The binder covers a patch of mixed character on its target: acidic residues (Glu12, Glu16, Glu53, Glu54, Asp80) lie around an aromatic area formed by Tyr43, Trp45 and Tyr79, with the Lys74 to Pro82 stretch running along one side. The target is the bacterial divalent-cation tolerance protein CutA, and the binder is a nanobody that reaches it mainly through its second and third binding loops, CDR2 and CDR3. Every structure and every binding effect described here is computed, not measured.

Target, CutA: MRDAFWVYVTAENEAEAKLIAKTVVEERLAACANLLGGIQSIYWWEGKVCEGEEVALVLKTSNARKTELIDRIKQLHSYDCPCIVCLPIADGNPGFLSWIAAETS

Starting nanobody: QVQLQESGGGLVQAGGSLRLSCAASGRTISEYDVGWFRQAPGKEREFVATVNHKTGRTVYADFVKGRFTLSRDNAKNMVYLQMNSLKPEDTAVYYCGAYRRFFGSTGEGSFQYWGQGTQVTVSS

The two are predicted to dock like this:
Amino acid sequence: MRDAFWVYVTAENEAEAKLIAKTVVEERLAACANLLGGIQSIYWWEGKVCEGEEVALVLKTSNARKTELIDRIKQLHSYDCPCIVCLPIADGNPGFLSWIAAETS
Amino acid sequence: QVQLQESGGGLVQAGGSLRLSCAASGRTISEYDVGWFRQAPGKEREFVATVNHKTGRTVYADFVKGRFTLSRDNAKNMVYLQMNSLKPEDTAVYYCGAYRRFFGSTGEGSFQYWGQGTQVTVSS
Repeated sequence: MRDAFWVYVTAENEAEAKLIAKTVVEERLAACANLLGGIQSIYWWEGKVCEGEEVALVLKTSNARKTELIDRIKQLHSYDCPCIVCLPIADGNPGFLSWIAAETS
Repeated sequence: QVQLQESGGGLVQAGGSLRLSCAASGRTISEYDVGWFRQAPGKEREFVATVNHKTGRTVYADFVKGRFTLSRDNAKNMVYLQMNSLKPEDTAVYYCGAYRRFFGSTGEGSFQYWGQGTQVTVSS
């Protein structure tokens, strides 16, 4: 049974990524956050291919908190339509997966 | 359509202060990120300050060093830049801009609407 999720988020800068990460972990919406550092982004916007610099982070959470986590990140995020995508964790260290569920209960 | 008009520029002695105003019309500015940029003769336009419309968080260029304060009054559809401890290096045309940050990073190329600019001249 898949009960844990890997949640990928991109943010404007390091300060925003830290704010999101600290807030959602403190609120028990995620068990942990990993700040991955700066990324280069290439994307379509208003009919053009644009380039920019962003910061990426990953959150680990349970199925029970997933929707609330997404909503909370949206509230904190400077973008109108931020990248917040969830991948179910198919398998892993059972102790770590149990820990995710315990810390987000 | 958002139309922007700056005012409040002028000549001031080093160490002095000016308050720039940006009046918006056509639509409320509350749905847009707003910011100030400046351009000295022969130089590229550079970022000064911006405020996110959704969160209210502000970002300032490093050269500001706490000397400038950006504020907005949504009821009056106004944006302000309080500039203190002015230096001759601050001499430039100051532009107010507005944009929608749907996603992606901040950049001057993302601004959709610009004012005409107001000249600030700081004498030594």

Residues are numbered sequentially along each chain. In the starting model, binder Arg57 in CDR2 pairs with target Glu16, while Arg100 and Arg101 in CDR3 pair with Asp80 and Glu12. Binder Phe102 and Phe103 cover the aromatic area. Each mutant below is compared with the reference, the best design so far.

## Mutant 1: Lys54Glu

Lys54 sits in CDR2, where its side chain hydrogen-bonds to the backbone of target Lys74, His77 and Tyr79. True or false: relative to the reference, Lys54Glu would favor binding to CutA?

False; it is predicted to disfavor binding, and by a large margin, so the reference stays. The model finds no reliable placement for Glu54, so its contacts can't be read. A likely reason is charge: the substitution puts an acid on a surface already rich in acids.

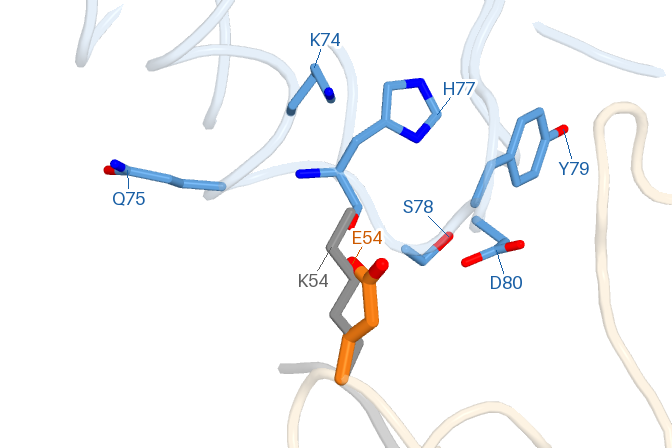
Close-up of Lys54Glu near target Lys74, Gln75, His77, Ser78, Tyr79 and Asp80, with the old side chain gray, the new one orange and the target's residues blue. In every panel, a dashed line is a polar contact in that particular model; the text goes by what most predictions agree on, which may be fewer bonds.

## Mutant 2: Thr55Val + Arg101Ser

Thr55, in CDR2, only grazes the target between Gln75 and Ser78. Arg101, in CDR3, does more: it forms a salt bridge with Glu12, packs against Glu12 and Tyr79, and shares a backbone hydrogen bond with Asp80. After both substitutions, how well does this binder bind?

Probably about as well as before, so the reference is unchanged. Val55 now packs on Ser78. Ser101 keeps only the backbone bond to Asp80, and neighboring Phe103 loses its packing on Tyr79. Perhaps the gain at 55 offsets the loss at 101, but the pair can't show this.

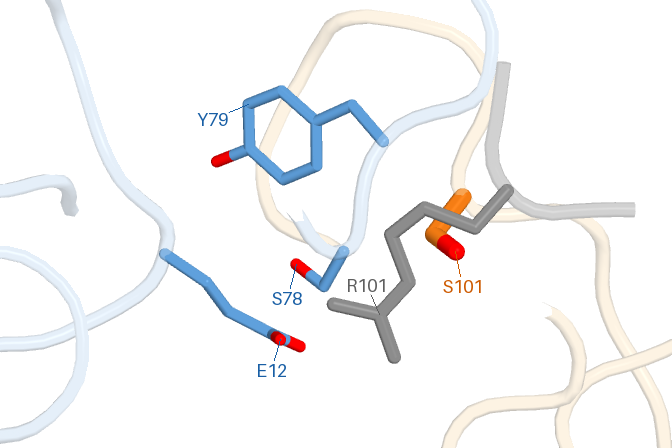
Close-up of Arg101Ser near target Glu12, Ser78 and Tyr79.

## Mutant 3: Phe102Tyr

Phe102, in CDR3, packs on target Trp45 and Cys81, and its backbone pairs with that of Asp80 and Cys81. Does Phe102Tyr strengthen the binding of the nanobody to CutA?

No, binding is predicted to stay about the same, and the reference holds. Tyr102 keeps every one of those contacts and also packs on Asp80. Elsewhere, Phe103 loses its packing on Tyr79 and Gln112 its hydrogen bond to Glu46. The likely reason for so small an effect is that tyrosine is still a flat aromatic ring.

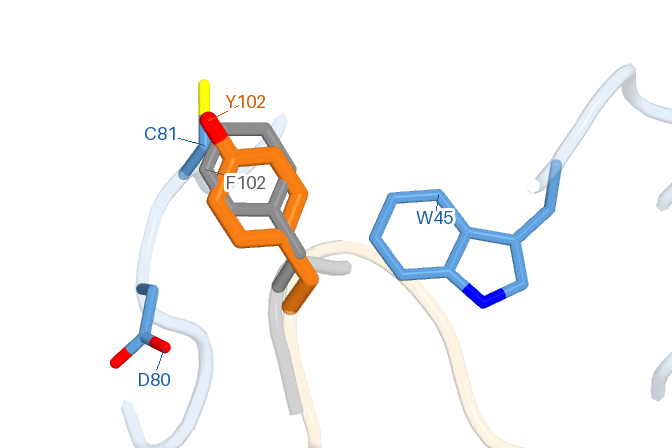
Close-up of Phe102Tyr near target Trp45, Asp80 and Cys81.

## Mutant 4: Arg101Lys + Phe103Thr

In the reference, Arg101 still has its salt bridge with Glu12, its packing on Glu12 and Tyr79, and its backbone bond with Asp80. Phe103, also in CDR3, packs on Tyr43, Trp45 and Tyr79. Should this double substitution be considered a gain-of-binding variant?

Yes, it is predicted to gain binding plainly, and it becomes the new reference. Lys101 reproduces all of Arg101's contacts, as its matching positive charge would suggest. Thr103 gives up the aromatic packing and rests on Cys81 instead. Nearby, Ser105 packs on Tyr79 and gains a backbone hydrogen bond to Tyr43, but loses its bond to the backbone of Glu53. The contacts don't show which substitution brings the gain.

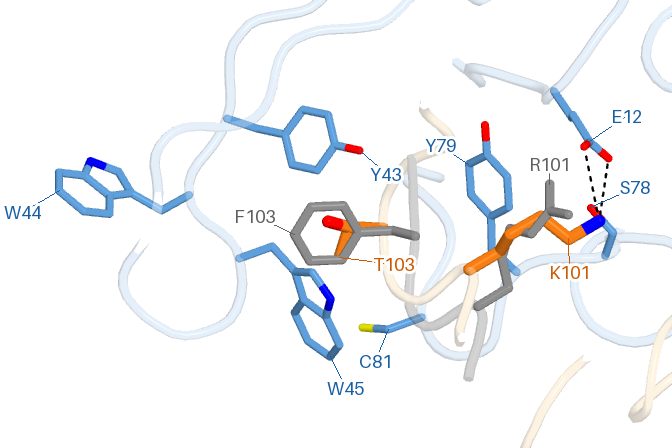
Close-up of Arg101Lys and Phe103Thr near target Glu12, Tyr43, Trp44, Trp45, Ser78, Tyr79 and Cys81.

## Mutant 5: Asn52Tyr + Phe102Leu

Asn52, in CDR2, packs on Ser78 and hydrogen-bonds to its backbone. Phe102 packs on Trp45, Asp80 and Cys81 while pairing with the backbone of the last two. How would you rate this pair of substitutions as a modification to the nanobody's binding?

Harmful, most likely, and severely so; the reference stays. Neither Tyr52 nor Leu102 is placed reliably, so no new contacts can be described. Leucine does lack the aromatic ring that Phe102 sets against Trp45, which may matter, but the two changes can't be separated.

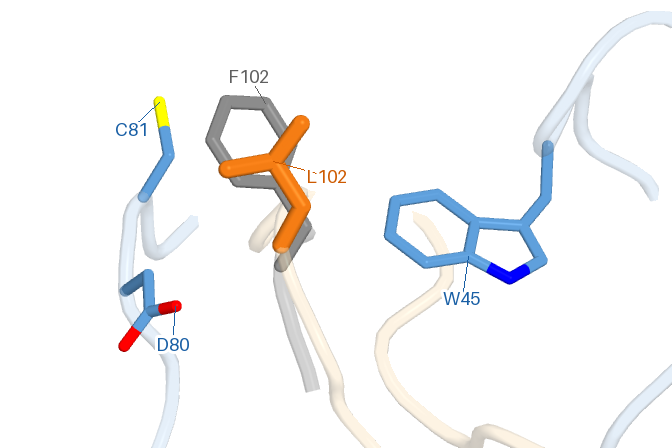
Close-up of Phe102Leu near target Trp45, Asp80 and Cys81.

## Mutant 6: Gly104Asn

Gly104 lies in CDR3 and, having no side chain, makes only slight contact with Tyr43, Glu54 and Tyr79. When you have a moment, how does the Gly104Asn mutant compare with the reference in its affinity for CutA?

It is predicted to outperform the reference plainly, and it takes over that role. Asn104 packs on Tyr43 and Glu54 and hydrogen-bonds to Glu54, at the cost of Ser105's backbone bond to Tyr43. Since this is a single substitution, the predicted gain belongs to it, probably because a polar side chain now fills space that glycine left empty.

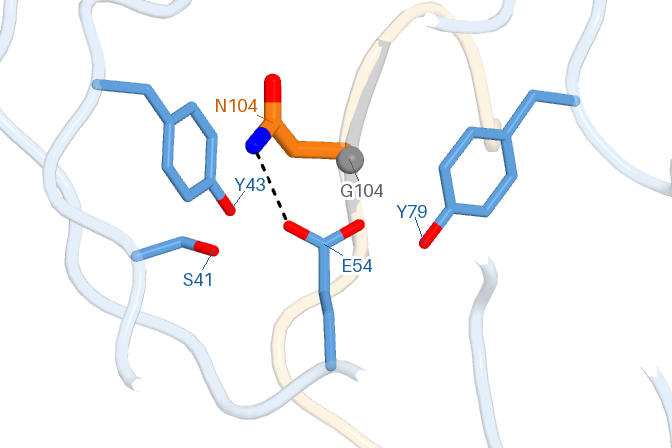
Close-up of Gly104Asn near target Ser41, Tyr43, Glu54 and Tyr79.

## Mutant 7: His53Ser + Arg100Asn

Two binder residues meet target Asp80 here. His53, in CDR2, hydrogen-bonds to it, and Arg100, in CDR3, forms a salt bridge with it while packing on Trp45. True or false: relative to the reference, replacing both would favor binding?

False; the pair is predicted to disfavor binding strongly, and the reference remains. Ser53 makes no lasting contact with the target. Asn100 still packs on Trp45 but has no salt bridge, and a new backbone bond from Ser105 to Tyr43 doesn't make up for it. The likely reason is that Asp80 loses a positively charged partner.

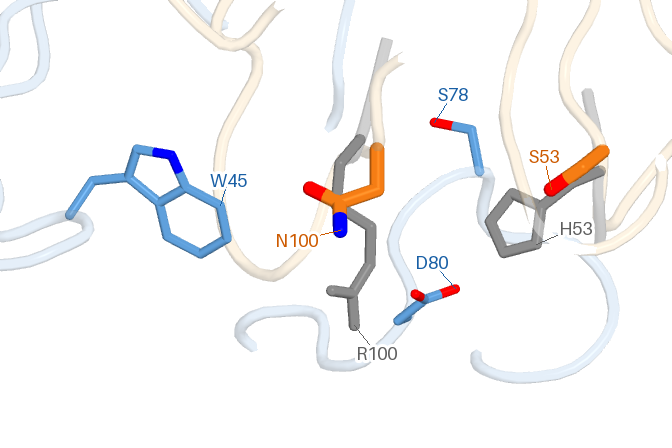
Close-up of His53Ser and Arg100Asn near target Trp45, Ser78 and Asp80.

## Mutant 8: His53Phe + Thr55Asn + Phe102Leu

His53 supplies its hydrogen bond to Asp80, Thr55 brushes Gln75, Leu76 and His77, and Phe102 packs on Trp45, Asp80 and Cys81 beside its backbone pairing. After all three are replaced, how well does this binder bind?

Probably much less well than before, so the reference is kept. The model gives no dependable position for any of the three new residues. Phe53 can't offer Asp80 a side-chain hydrogen bond, and Leu102 again lacks a ring; either could contribute, but the blame can't be divided.

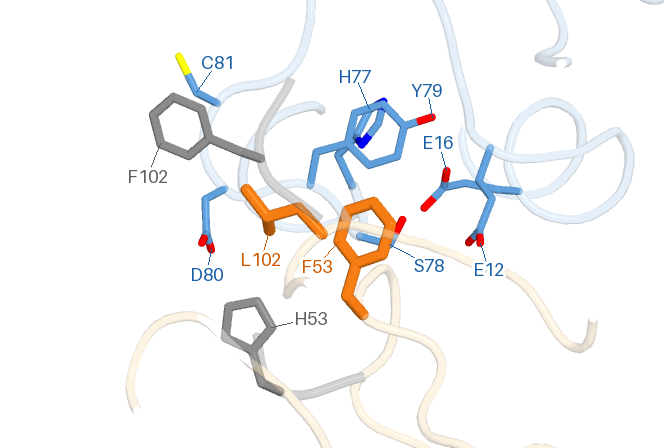
Close-up of His53Phe and Phe102Leu, with the mutant laid onto the earlier design's pose, near target Glu12, Glu16, His77, Ser78, Tyr79, Asp80 and Cys81.

## Mutant 9: Asn52Tyr + Arg57Thr

Both residues belong to CDR2. Asn52 packs on Ser78 and bonds to its backbone, while Arg57 forms a salt bridge with Glu16, packs on Leu19 and hydrogen-bonds to the backbone of Leu76. Does this pair strengthen the binding of the nanobody to CutA?

No, binding is predicted to get much weaker, and the reference stands. Tyr52 is well occupied, packing on Glu12 and Ser78 and hydrogen-bonding to Glu12 and Asn13. Thr57, however, only skims Leu19. Ser105 gains a backbone bond to Tyr43 but no longer packs on Tyr79. The likeliest reason is that uncharged threonine can't replace arginine's pairing with Glu16.

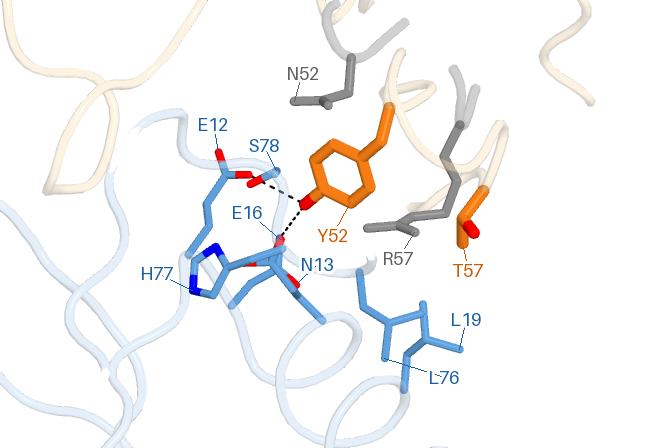
Close-up of Asn52Tyr and Arg57Thr near target Glu12, Asn13, Glu16, Leu19, Leu76, His77 and Ser78.

## Mutant 10: Thr28Ser + Glu31Arg + Asn104His

Thr28 and Glu31 are in CDR1. Thr28 has no steady contact with the target, and Glu31 lies lightly against Asp80, acid beside acid. Asn104, in CDR3, packs on Tyr43 and Glu54 and hydrogen-bonds to Glu54. Should this triple substitution be considered a gain-of-binding variant?

Yes, it is predicted to gain binding plainly, and it becomes the reference. Ser28 remains out of contact. Arg31 forms a salt bridge with Asp80, and His104 keeps the packing but not the hydrogen bond, while Ser105 adds a backbone bond to Glu54. Turning a like-charge encounter into an opposite-charge one is the likely reason, though the three changes weren't tested apart.

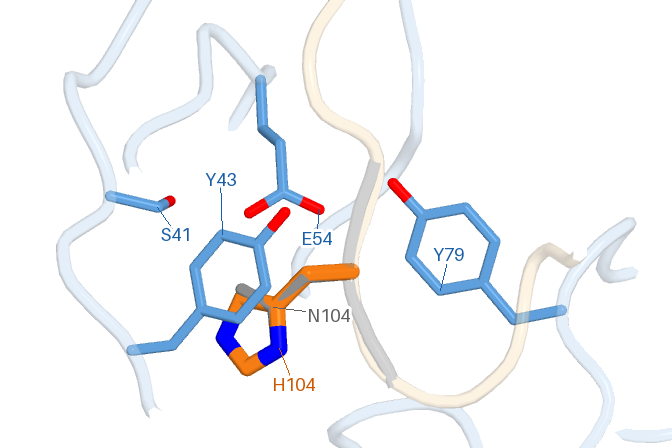
Close-up of Asn104His near target Ser41, Tyr43, Glu54 and Tyr79.

## Mutant 11: Arg100Ser + Lys101Arg + Phe102Ile

These three neighbors form the heart of CDR3. Arg100 packs on Trp45 and pairs with Asp80; Lys101 pairs with Glu12 and packs on Tyr79; Phe102 packs on Trp45, Asp80 and Cys81. How would you rate changing all three at once?

Harmful, most likely, by a wide margin, and the reference is retained. None of the new side chains has a trustworthy position. Lys101Arg keeps the charge, so suspicion falls more on losing the charge at 100 and the ring at 102, although nothing here separates them.

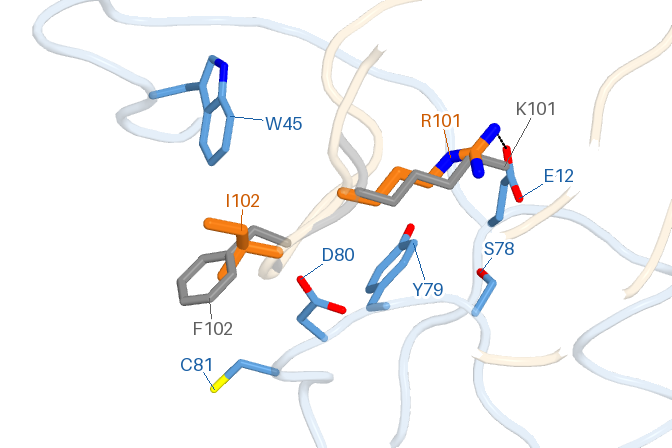
Close-up of Lys101Arg and Phe102Ile near target Glu12, Trp45, Ser78, Tyr79, Asp80 and Cys81.

## Mutant 12: Phe102Tyr

This substitution returns, now on a reference whose CDR1 and CDR3 have changed. Phe102 packs on Trp45, Asp80 and Cys81 and pairs with the backbone of the last two. When you have a moment, how does the Phe102Tyr mutant compare with the reference in its affinity for CutA?

It is predicted to match the reference closely, so nothing is carried forward. Tyr102 makes the same contacts as Phe102, and the added hydroxyl finds no new partner. One aromatic ring seems to serve as well as the other.

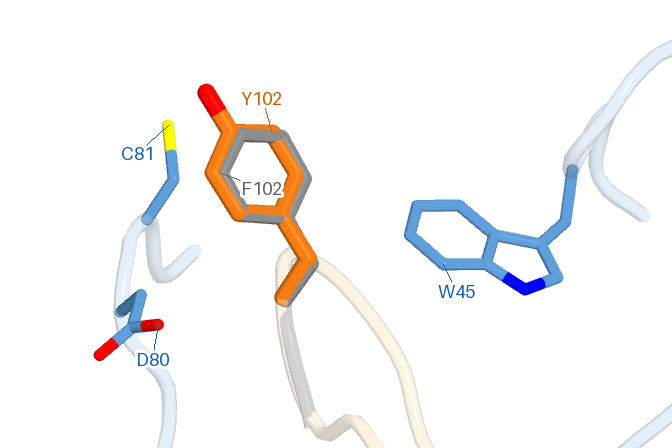
Close-up of Phe102Tyr near target Trp45, Asp80 and Cys81.

## Mutant 13: His53Met + Arg57Tyr + Phe102Trp

His53 hydrogen-bonds to Asp80. Arg57 holds Glu16 by a salt bridge, packs on Leu19 and bonds to the backbone of Leu76. Phe102 keeps its packing and backbone pairing. True or false: relative to the reference, this triple substitution would favor binding?

False; it is predicted to disfavor binding heavily, and the reference stays. Trp102 retains all of Phe102's contacts, but Met53 and Tyr57 hold no steady ones. Arg31 now packs on Asp80, and Ser105's backbone bonds to Tyr43 instead of Glu54. The loss more likely comes from CDR2, where two polar partners for acidic residues are gone.

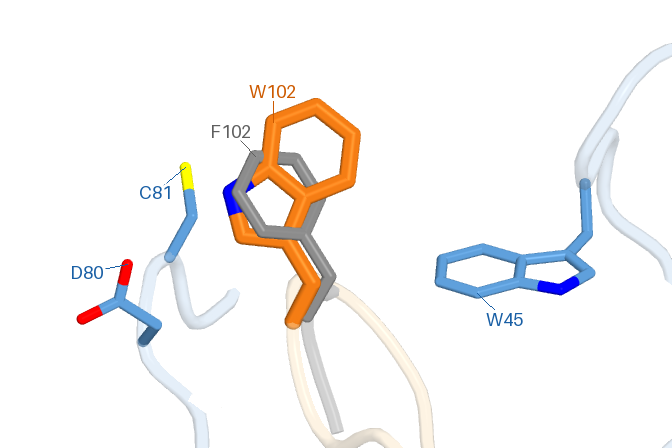
Close-up of Phe102Trp near target Trp45, Asp80 and Cys81.

## Mutant 14: Arg31Asp + His104Tyr

Arg31, in CDR1, forms a salt bridge with Asp80, and His104, in CDR3, packs on Tyr43 and Glu54. After both are replaced, how well does this binder bind?

Probably less well than before, so the reference is kept. Asp31 hardly meets Asp80, whereas Tyr104 packs on Ser41 as well as Tyr43 and Glu54. Ser105 loses its backbone bond to Glu54. The probable reason is that an acid at 31 faces another acid, which the wider packing at 104 doesn't offset.

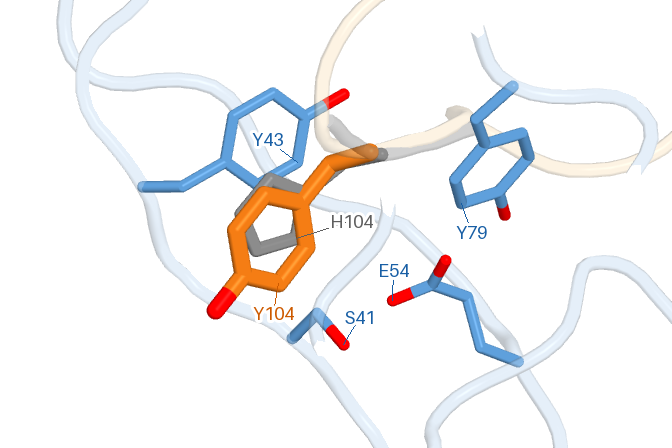
Close-up of His104Tyr near target Ser41, Tyr43, Glu54 and Tyr79.

## Mutant 15: Arg57Asp + Gly107Lys

Arg57 is still engaged with Glu16, Leu19 and the backbone of Leu76. Gly107, toward the far end of CDR3, lightly touches Glu53. Does this pair strengthen the binding of the nanobody to CutA?

No, binding is predicted to get weaker, and the reference remains. Lys107 gains a backbone pairing with Glu51 and packs on Gly52 and Glu53, while Tyr113 bonds to Glu46. Ser105 trades its bonds to Glu12 and Glu54 for one to Tyr79. Asp57, though, holds nothing steadily, probably because its negative charge is unwelcome near Glu16.

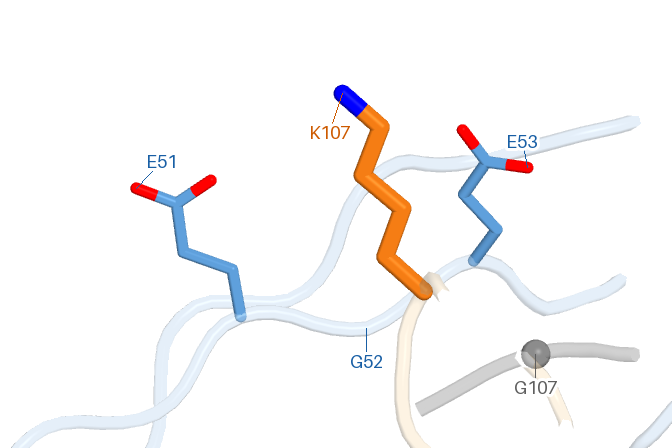
Close-up of Gly107Lys near target Glu51, Gly52 and Glu53.

## Mutant 16: Arg31Ile + Ser105Leu + Gly107Asp

Arg31 pairs with Asp80. Ser105 hydrogen-bonds to Glu12, packs on Glu12 and Tyr79, and offers backbone bonds to Glu54 and Tyr79. Gly107 just reaches Glu53. Should this triple substitution be considered a gain-of-binding variant?

No, it is predicted to lose binding, and the reference is unchanged. Ile31 has no steady contact, Leu105 keeps only packing on Glu12, and Asp107 slightly touches Glu51. Arg100 also stops packing on Trp45. Greasy side chains can't replace the salt bridge at 31 or the side-chain hydrogen bond at 105, which probably explains much of the loss.

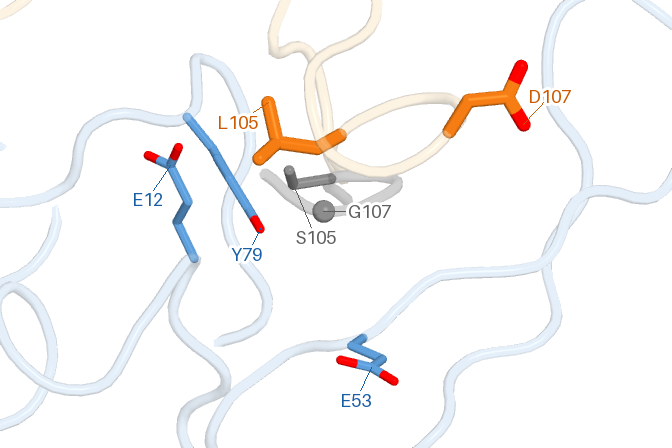
Close-up of Ser105Leu and Gly107Asp near target Glu12, Glu53 and Tyr79.

## The final design

The best design overall is the reference set by mutant 10. It carries Thr28Ser, Glu31Arg, Arg101Lys, Phe103Thr and Gly104His relative to the start, and is predicted to bind far better, with moderate confidence in its modelled interface.

Final nanobody: QVQLQESGGGLVQAGGSLRLSCAASGRSISRYDVGWFRQAPGKEREFVATVNHKTGRTVYADFVKGRFTLSRDNAKNMVYLQMNSLKPEDTAVYYCGAYRKFTHSTGEGSFQYWGQGTQVTVSS

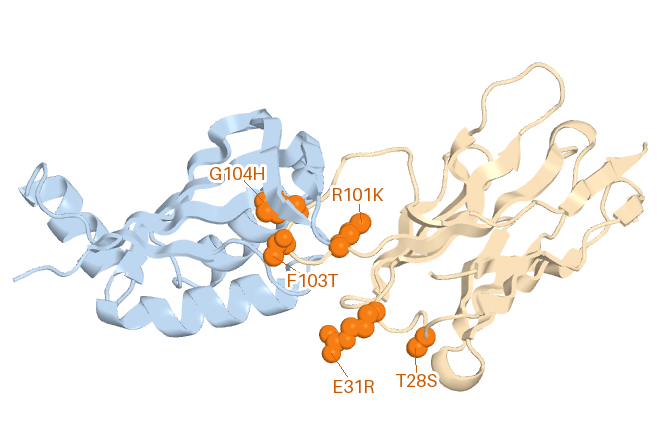
The whole final complex, with the target pale blue, the binder pale orange and the side chains that differ from the start shown as orange spheres.

## What this surface asks of a binder

The predictions favor positive charge facing CutA's acids. Binder Arg57 answers Glu16, and all three replacements tried there, each alongside other changes, are predicted to weaken binding. Arg31 and Arg100 answer Asp80, and losing either charge coincides with weaker predicted binding, again only in combinations. Lys54 has the clearest case, since Lys54Glu alone is predicted to be very damaging. A positive residue at 101 suits Glu12, though serine there, paired with Thr55Val, comes out about even.

Position 102 wants an aromatic ring against Trp45 and Cys81. Tyrosine serves as well as phenylalanine, while leucine and isoleucine appear only in mutants that lose badly. Tryptophan keeps the contacts, but its own effect remains unknown. At 104, a side chain that packs on Tyr43 and Glu54 is favored over glycine; asparagine shows this alone, and histidine sits in the best design.

Small polar residues look best kept at 52, 53 and 105: Asn52 for Ser78, His53 for Asp80, and Ser105 for Glu12. Their replacements all came in losing combinations, so this advice is more tentative. Above all, the predictions favor avoiding new acids near Glu16 and Asp80, and not trading a charged or hydrogen-bonding side chain for a greasy one.